Side-chain swaps in a minibinder against a DinB family protein

The target is a DinB family protein from Chloroflexota, possibly just one domain of it. The site is a mostly helical surface with an adjoining loop, where aromatic and aliphatic side chains lie among charged ones.

Target sequence: MRVALIDDLTADLEAARTAFLAALDGVTQEQFVRRPPGDVGDGEERWPIRDVCWHVGQYDDLQRRVILAASEGRALPANDPTHRPAYLNTPDLLREWLAQSRRTLVVLATRLDEDTLNREFEGAAGRTMTARGILKWVAQHERNHIAQVETLRALPPTEER

Starting binder, 69 residues: VRSTDLYPEFLFKALDSLESLGIPAETVGALKDAVRARGEGLPPPVRRRFYAEALRAYNAFLDEEARRR

Co-folded model of the target and the binder:
């Protein structure tokens, strides 16, 4: 049985994905693989747009696995990000990766009932979590990366830096 | 035909949803292994069509499952 809460959550996920993809409109291959200049730190702050897209897709997959494991009473999966396959290097391929990752997440989400959505479980850091809260955060986490994409696409070409 | 049809990873990402439908992870893994072995035994144009058709068929199955819910 589907409930109005699931419809709201999946609409939010769709809206977030639509906004994220809109931020990619017109991004050239050179913009897509540009890295931030200089020594800007470690981790996320060194990512080109390509790697932000990979991360966003991976996040869908991680949270899907967390929700599924929790719903079945199994140990939660480790946050162990995988390396991006080298061929996933263009805006078109990463758009398709994002589309399939979201579709796979939504298949799970649409099968959850209200009791499962609201069931509390303990996350990795001892934080109380629910599938409902995770799905809301997936959407907001994606939106937070839009500003990052917009900043990266505005960087000057690498050879000019 | 889209460039994603050349790479089985998109099909494998779609097949991960089988766990959400109640299929045990080990069975999903065995299916992925069989699909990869089948595709690797095909000439590239046939391999591309195989992955593309399998992905389309599976996504059609998911759409039918969603309607039944």
């Amino acid at each position: 049985m589907r409930v109005a809460l699931i419809d709201d959550l999946t609409a939010d996920l769709e809206a977030a994905r639509t906004a994220f993809l809109a931020a990619l409109d017109g991004v050239t291959q050179e913009q897509f693989v540009r890295r931030p200049p200089g020594d800007v730190g470690d981790g996320e702050e060194r990512w080109p747009i390509r790697d932000v897209c990979w991360h966003v897709g991976q996040y869908d997959d991680l949270q899907r696995r967390v929700i599924l494991a929790a719903s079945e009473g199994r140990a939660l999966p480790a946050n162990d990000p995988t390396h991006r396959p080298a061929y996933l290097n263009t805006p078109d391929l990463l758009r398709e990766w994002l589309a399939q990752s979201r579709r796979t997440l939504v298949v799970l989400a649409t099968r959850l009932d209200e009791d499962t959505l609201n069931r509390e479980f303990e996350g990795a850091a001892g934080r109380t979590m629910t599938a409902r809260g995770i799905l809301k955060w997936v959407a907001q986490h994606e939106r937070n990366h839009i500003a990052q994409v917009e900043t990266l696409r505005a960087l000057p070409p690498t050879e000019e830096r | 035909v889209r460039s994603t049809d050349l790479y089985p990873e998109f099909l494998f990402k779609a097949l991960d949803s089988l766990e959400s439908l109640g299929i045990p992870a080990e069975t999903v893994g065995a299916l992925k292994d069989a699909v990869r072995a089948r595709g690797e035994g095909l000439p590239p144009p046939v391999r591309r069509r195989f992955y593309a058709e399998a992905l389309r068929a599976y996504n059609a199955f998911l759409d039918e499952e969603a309607r039944r819910r």

All structures here, and the direction of every change in binding, are computed predictions that no measurement has confirmed. Each candidate is built on the best design so far, which I call the baseline.

The first candidate combines R2S in the binder's opening loop with E19I in helix 1. Computed against the baseline, the outcome is negative for binding. Binder R2 has a salt bridge to target E96 that serine cannot make, while E19 rests against target L68. The candidate has no reliable bound structure, and either swap could be responsible.

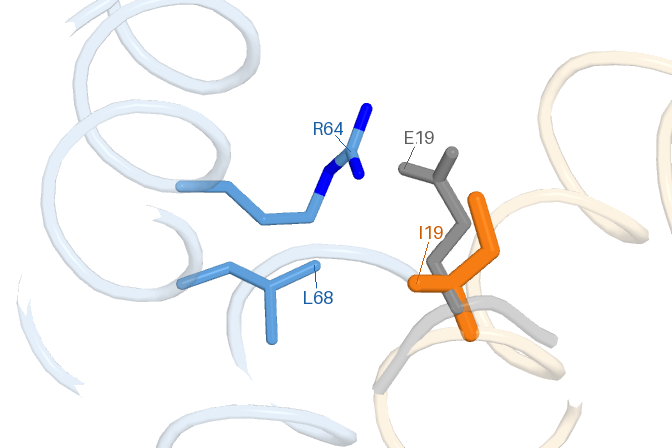
E19I beside target R64 and L68, with the old side chain gray, the new one orange and target residues blue. The close-ups each come from a single predicted structure, whose polar contacts are dashed; a bond that most other predictions lack is treated as absent in the text.

Carrying F10Y and S20Y in helix 1, the binder is predicted to interact far more weakly than the baseline. F10 normally nestles against target L88, E96 and W97, while S20 meets target L108 and has a backbone hydrogen bond with R111. No convincing complex emerges, perhaps because of the added hydroxyl at 10 or the added bulk at 20.

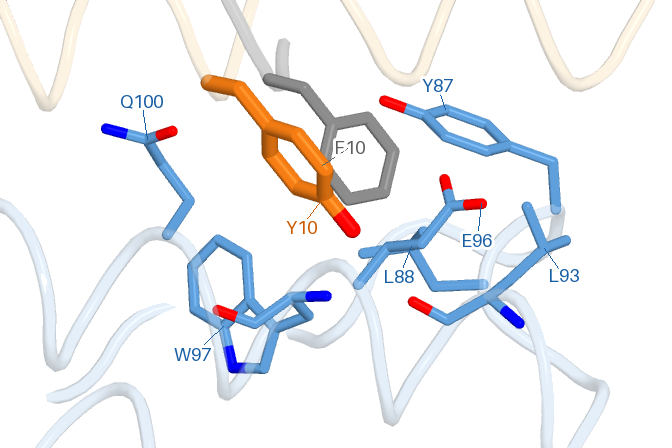
F10Y among target Y87, L88, L93, E96, W97 and Q100.

N59W in helix 3, with R69W at the tail, yields a binder expected to grip much less firmly. N59 lies against target R103, and R69 against target R111 despite their like charges. Tryptophan can stack on arginine, but the model finds no dependable placement for this pair of large rings.

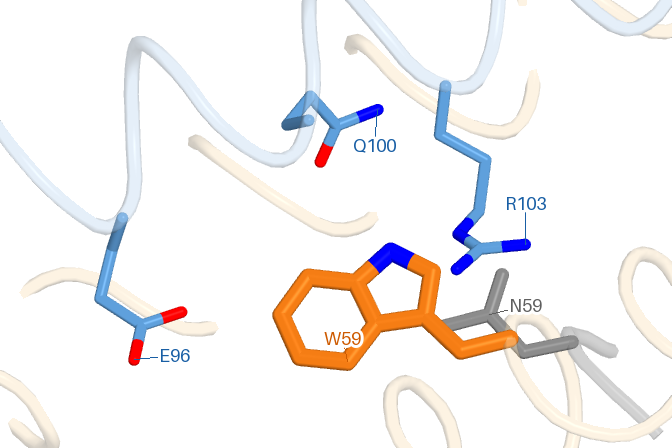
N59W near target E96, Q100 and R103.

For S17N alone, the computed outcome is strongly negative. This helix 1 serine sits against target V107, and with asparagine the docking becomes uncertain. I infer that there is little room here for a larger polar group.

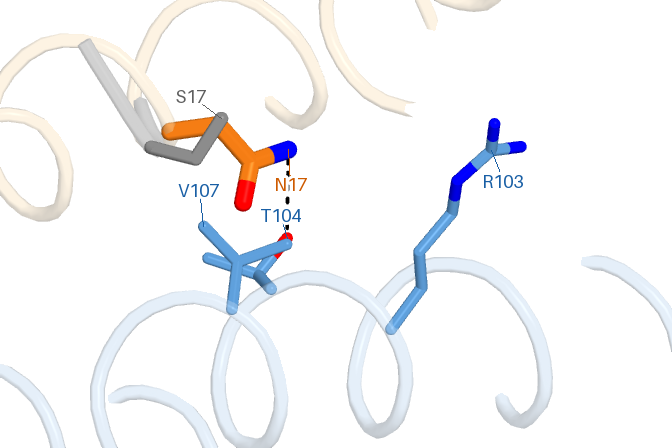
S17N with target R103, T104 and V107.

With Y7S in the opening loop and F10R, the predicted interaction is much weaker than the baseline's. The binder gives up the ring that touches target Y87 and the ring that meets target L88 and W97, and no trustworthy pose remains. A charge in that greasy patch is a plausible cause, though the pair does not isolate it.

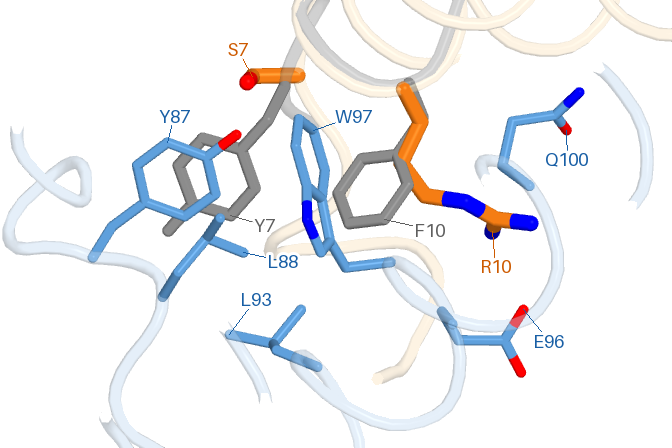
F10R and Y7S laid onto the earlier design's pose, near target Y87, L88, E96 and W97.

Pairing F10R with L62V in helix 3 yields a far looser modelled grip. Besides losing the phenyl ring, the binder shortens the leucine that reaches target V107. Both swaps could remove nonpolar packing, but the new arrangement is too uncertain to read.

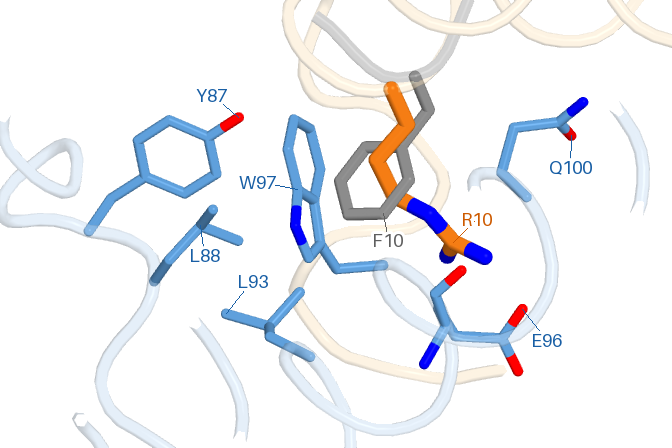
F10R overlaid on the earlier design's pose, with target L88, L93, E96 and W97.

Computed against the baseline, E19P is positive for binding. Proline only grazes target L68, where glutamate packed, but binder K13 gains a hydrogen bond to target S101, and binder D16 a backbone hydrogen bond with target R64. Since proline restricts the backbone, the benefit may come from how it positions helix 1. E19P is carried forward.

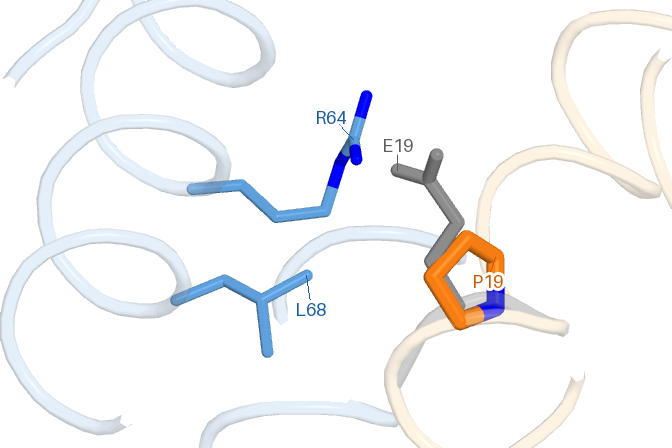
E19P next to target R64 and L68.

Carrying S3A in the opening loop and F10E, the binder is predicted to hold far more weakly. S3 touches target L93 in the baseline, and the candidate has no clear docking. Glutamate at 10 would both remove the ring beside target W97 and bring a negative charge toward target E96, which makes it the likelier culprit.

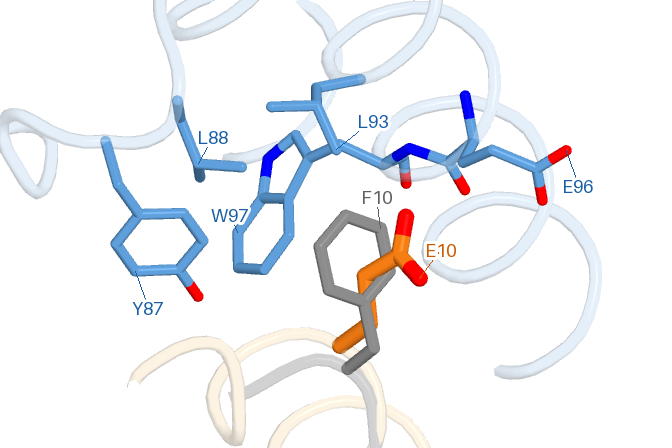
F10E placed on the earlier design's pose, among target Y87, L88, L93, E96 and W97.

L62Q yields a binder expected to grip much less firmly. An amide replaces the hydrocarbon lying on target V107, and the model no longer settles on a complex. This single swap suggests that helix 3 needs a nonpolar contact here.

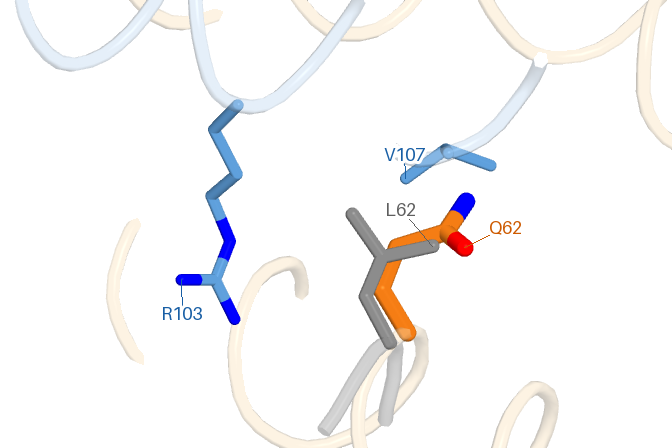
L62Q superimposed on the earlier design's pose, beside target R103 and V107.

The computed effect of L55M, in helix 3, is negative. Both side chains merely brush target Q100, so the local contacts explain little. Elsewhere, binder S20 gains a hydrogen bond to target R64, but binder D16, L21 and N59 lose interactions with target R64, R111 and Q100, respectively, suggesting a shift in the overall fit.

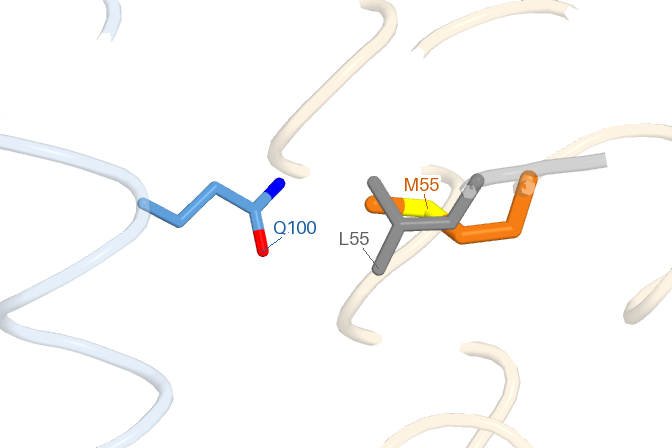
L55M near target Q100.

With E9P in helix 1 and L55Y, the modelled interaction is far weaker than the baseline's. Y55 hydrogen bonds to target E96 and Q100 and leans on E96, but P9 loses the hydrogen bond and most of the packing that E9 had with target Y87. Attractive new contacts at one position do not guarantee a better whole.

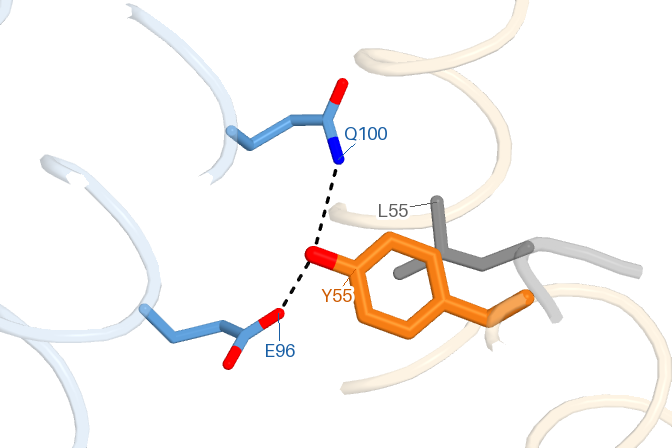
L55Y with target E96 and Q100.

L21F in helix 1, together with R69K, yields a predicted grip less firm than the baseline's. F21 extends beyond leucine's partner, target R111, to T104, V107 and L108. Binder R69 only skimmed target R2, and lysine finds no lasting partner. New hydrogen bonds appear elsewhere, but binder A14 and S20 lose their packing on target Q100 and L108, so the ring may be displacing its neighbours.

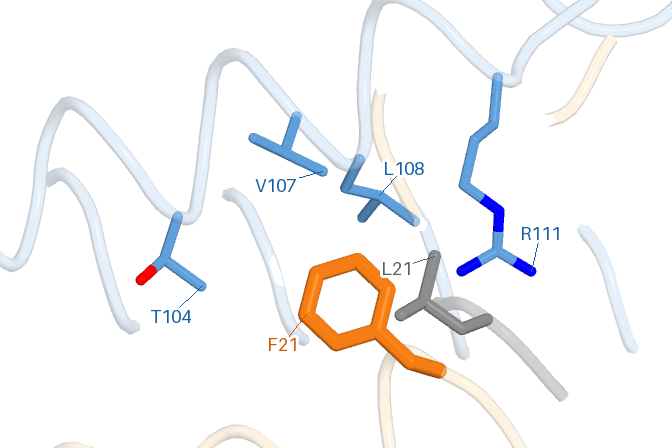
L21F against target T104, V107, L108 and R111.

L21Y alone computes as strongly negative for binding. Leucine lies along target R111, whereas tyrosine leaves the binder without a credible pose. Taken with the phenylalanine candidate, this suggests that an aromatic ring fits poorly here.

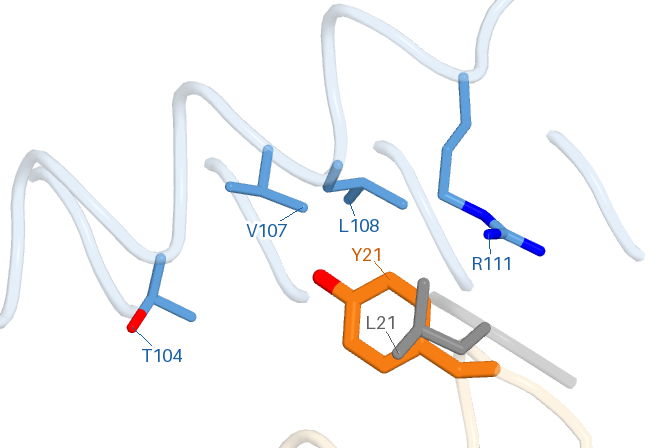
L21Y amid target T104, V107, L108 and R111.

Carrying S3A and P19D, the binder forms a stronger predicted interaction than the baseline. A3 adds target D92 to the existing L93 contact. D19 restores packing on target L68 and forms a salt bridge with R64, which the original, longer glutamate did not make. Binder F10 also picks up target Y87 and Q100, although K13 loses its bridge to target D61. The new charge pair is a tempting explanation, but neither swap is tested alone. Both enter the baseline.

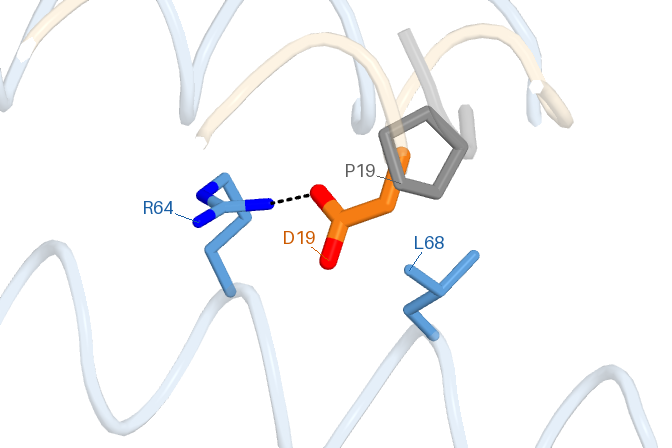
P19D beside target R64 and L68.

A14F in helix 1 yields a binder modelled to grip far less firmly. Alanine touches target Q100, and phenylalanine also reaches W97 and S101. Meanwhile binder R2 loses its salt bridge to target E96, and binder A3 and T4 come away from target L93 and E96. The extra bulk seems to pry the opening loop off the surface.

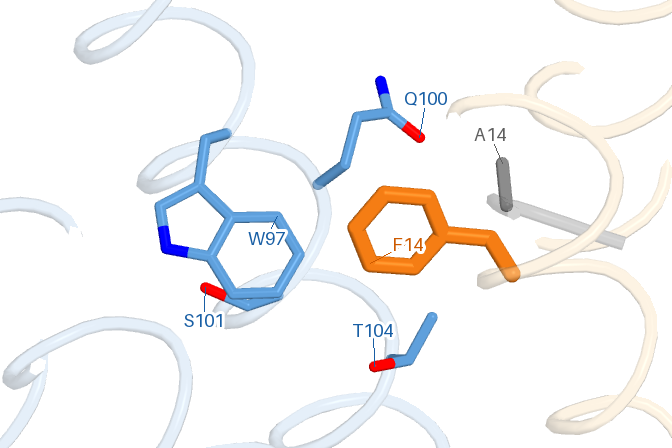
A14F with target W97, Q100, S101 and T104.

For E9D with D19G, the computed outcome is heavily negative. Either acid at 9 touches target Y87, but G19 loses the bridge to target R64 and hardly reaches L68 or E72. Binder F10 also drops its contacts with target Y87 and Q100. Losing the charge pair probably hurts, and glycine may loosen the helix, though E9D could contribute.

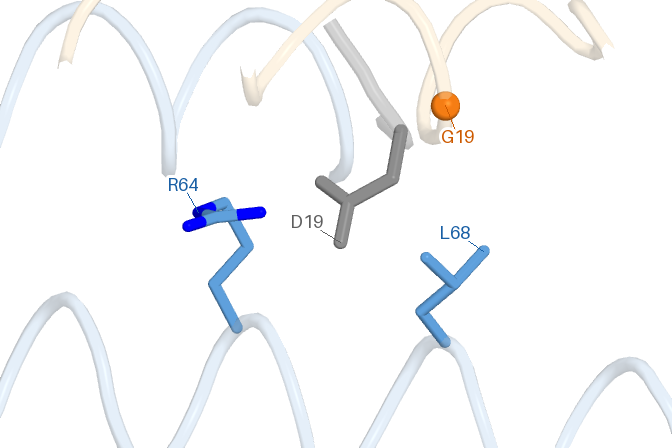
D19G near target R64 and L68.

With D5R and Y7S in the opening loop, the predicted interaction is stronger than the baseline's. D5 had no stable partner, while R5 lies on target L93. S7 gives up tyrosine's contact with L93 but stays against target Y87 and adds a backbone hydrogen bond with it. Binder K13 regains its bridge to target D61, and L21 adds a backbone hydrogen bond with target R111, although binder A3, T4 and E9 lose some packing. Both swaps are kept. Y7S is evidently acceptable in this setting, which points toward F10R as the problem in their earlier pairing.

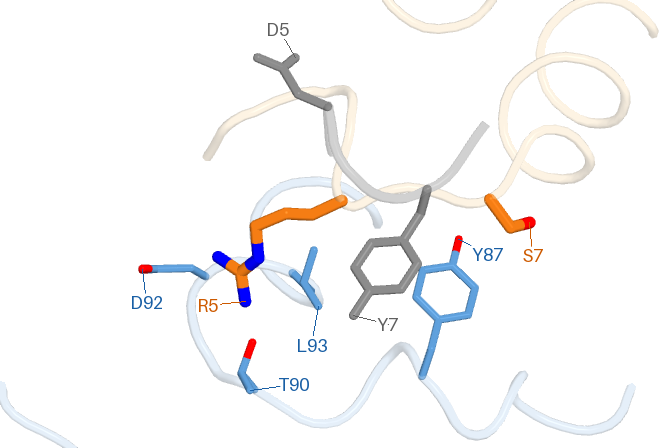
Y7S and D5R alongside target Y87, T90, D92 and L93.

L21E yields a binder expected to grip much less firmly. The baseline leucine contacts target V107 and R111. Glutamate might seem a natural partner for that arginine, yet no well-defined complex results, suggesting that this position depends on nonpolar packing.

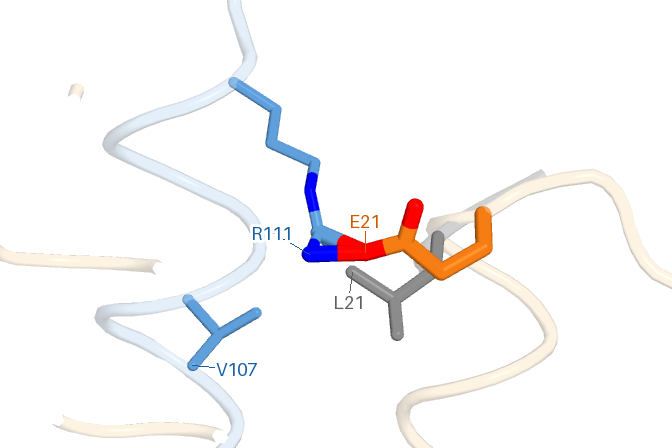
L21E next to target V107 and R111.

The best design overall is therefore the D5R and Y7S candidate. Relative to the start it carries S3A, D5R, Y7S and E19D, the last reached by way of proline. It is predicted to bind far better than the starting design, with a confidently modelled interface.

Final sequence: VRATRLSPEFLFKALDSLDSLGIPAETVGALKDAVRARGEGLPPPVRRRFYAEALRAYNAFLDEEARRR

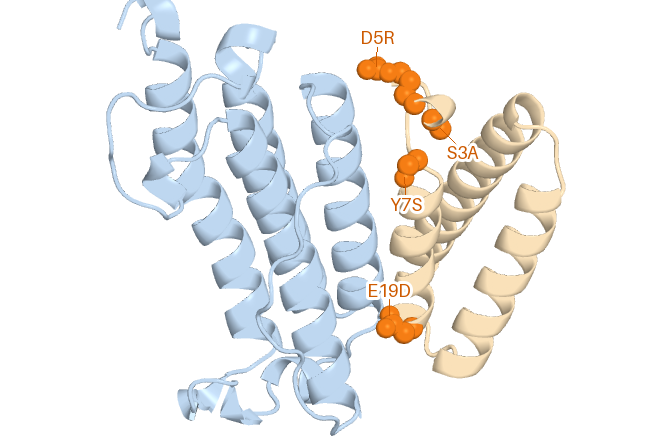
The whole final complex, with the target pale blue, the binder pale orange and side chains that differ from the start as orange spheres.

The predictions favor a binder whose helix 1 carries most of the interface: phenylalanine at 10 against target E96, W97 and Q100, small residues at 14 and 17 facing target Q100 and T104, and leucine at 21 on target V107 and R111. Helix 3 supports it with leucine at 62, also on V107. Around this core, the best design pairs binder K13, D19 and D63 with target D61, R64 and R103, respectively, though 13 and 63 are never varied. In the opening loop, arginine at 5 and serine at 7 are favored together, meeting target L93 and Y87.

The predictions argue against extra bulk at binder positions 14 and 17, an aromatic or acidic residue at 21, a polar one at 62 and methionine at 55. From paired swaps only, they also discourage replacing F10 or putting glycine at 19. A larger side chain that touches more of this target can cost contacts elsewhere, so judge each swap by the fit of the whole binder.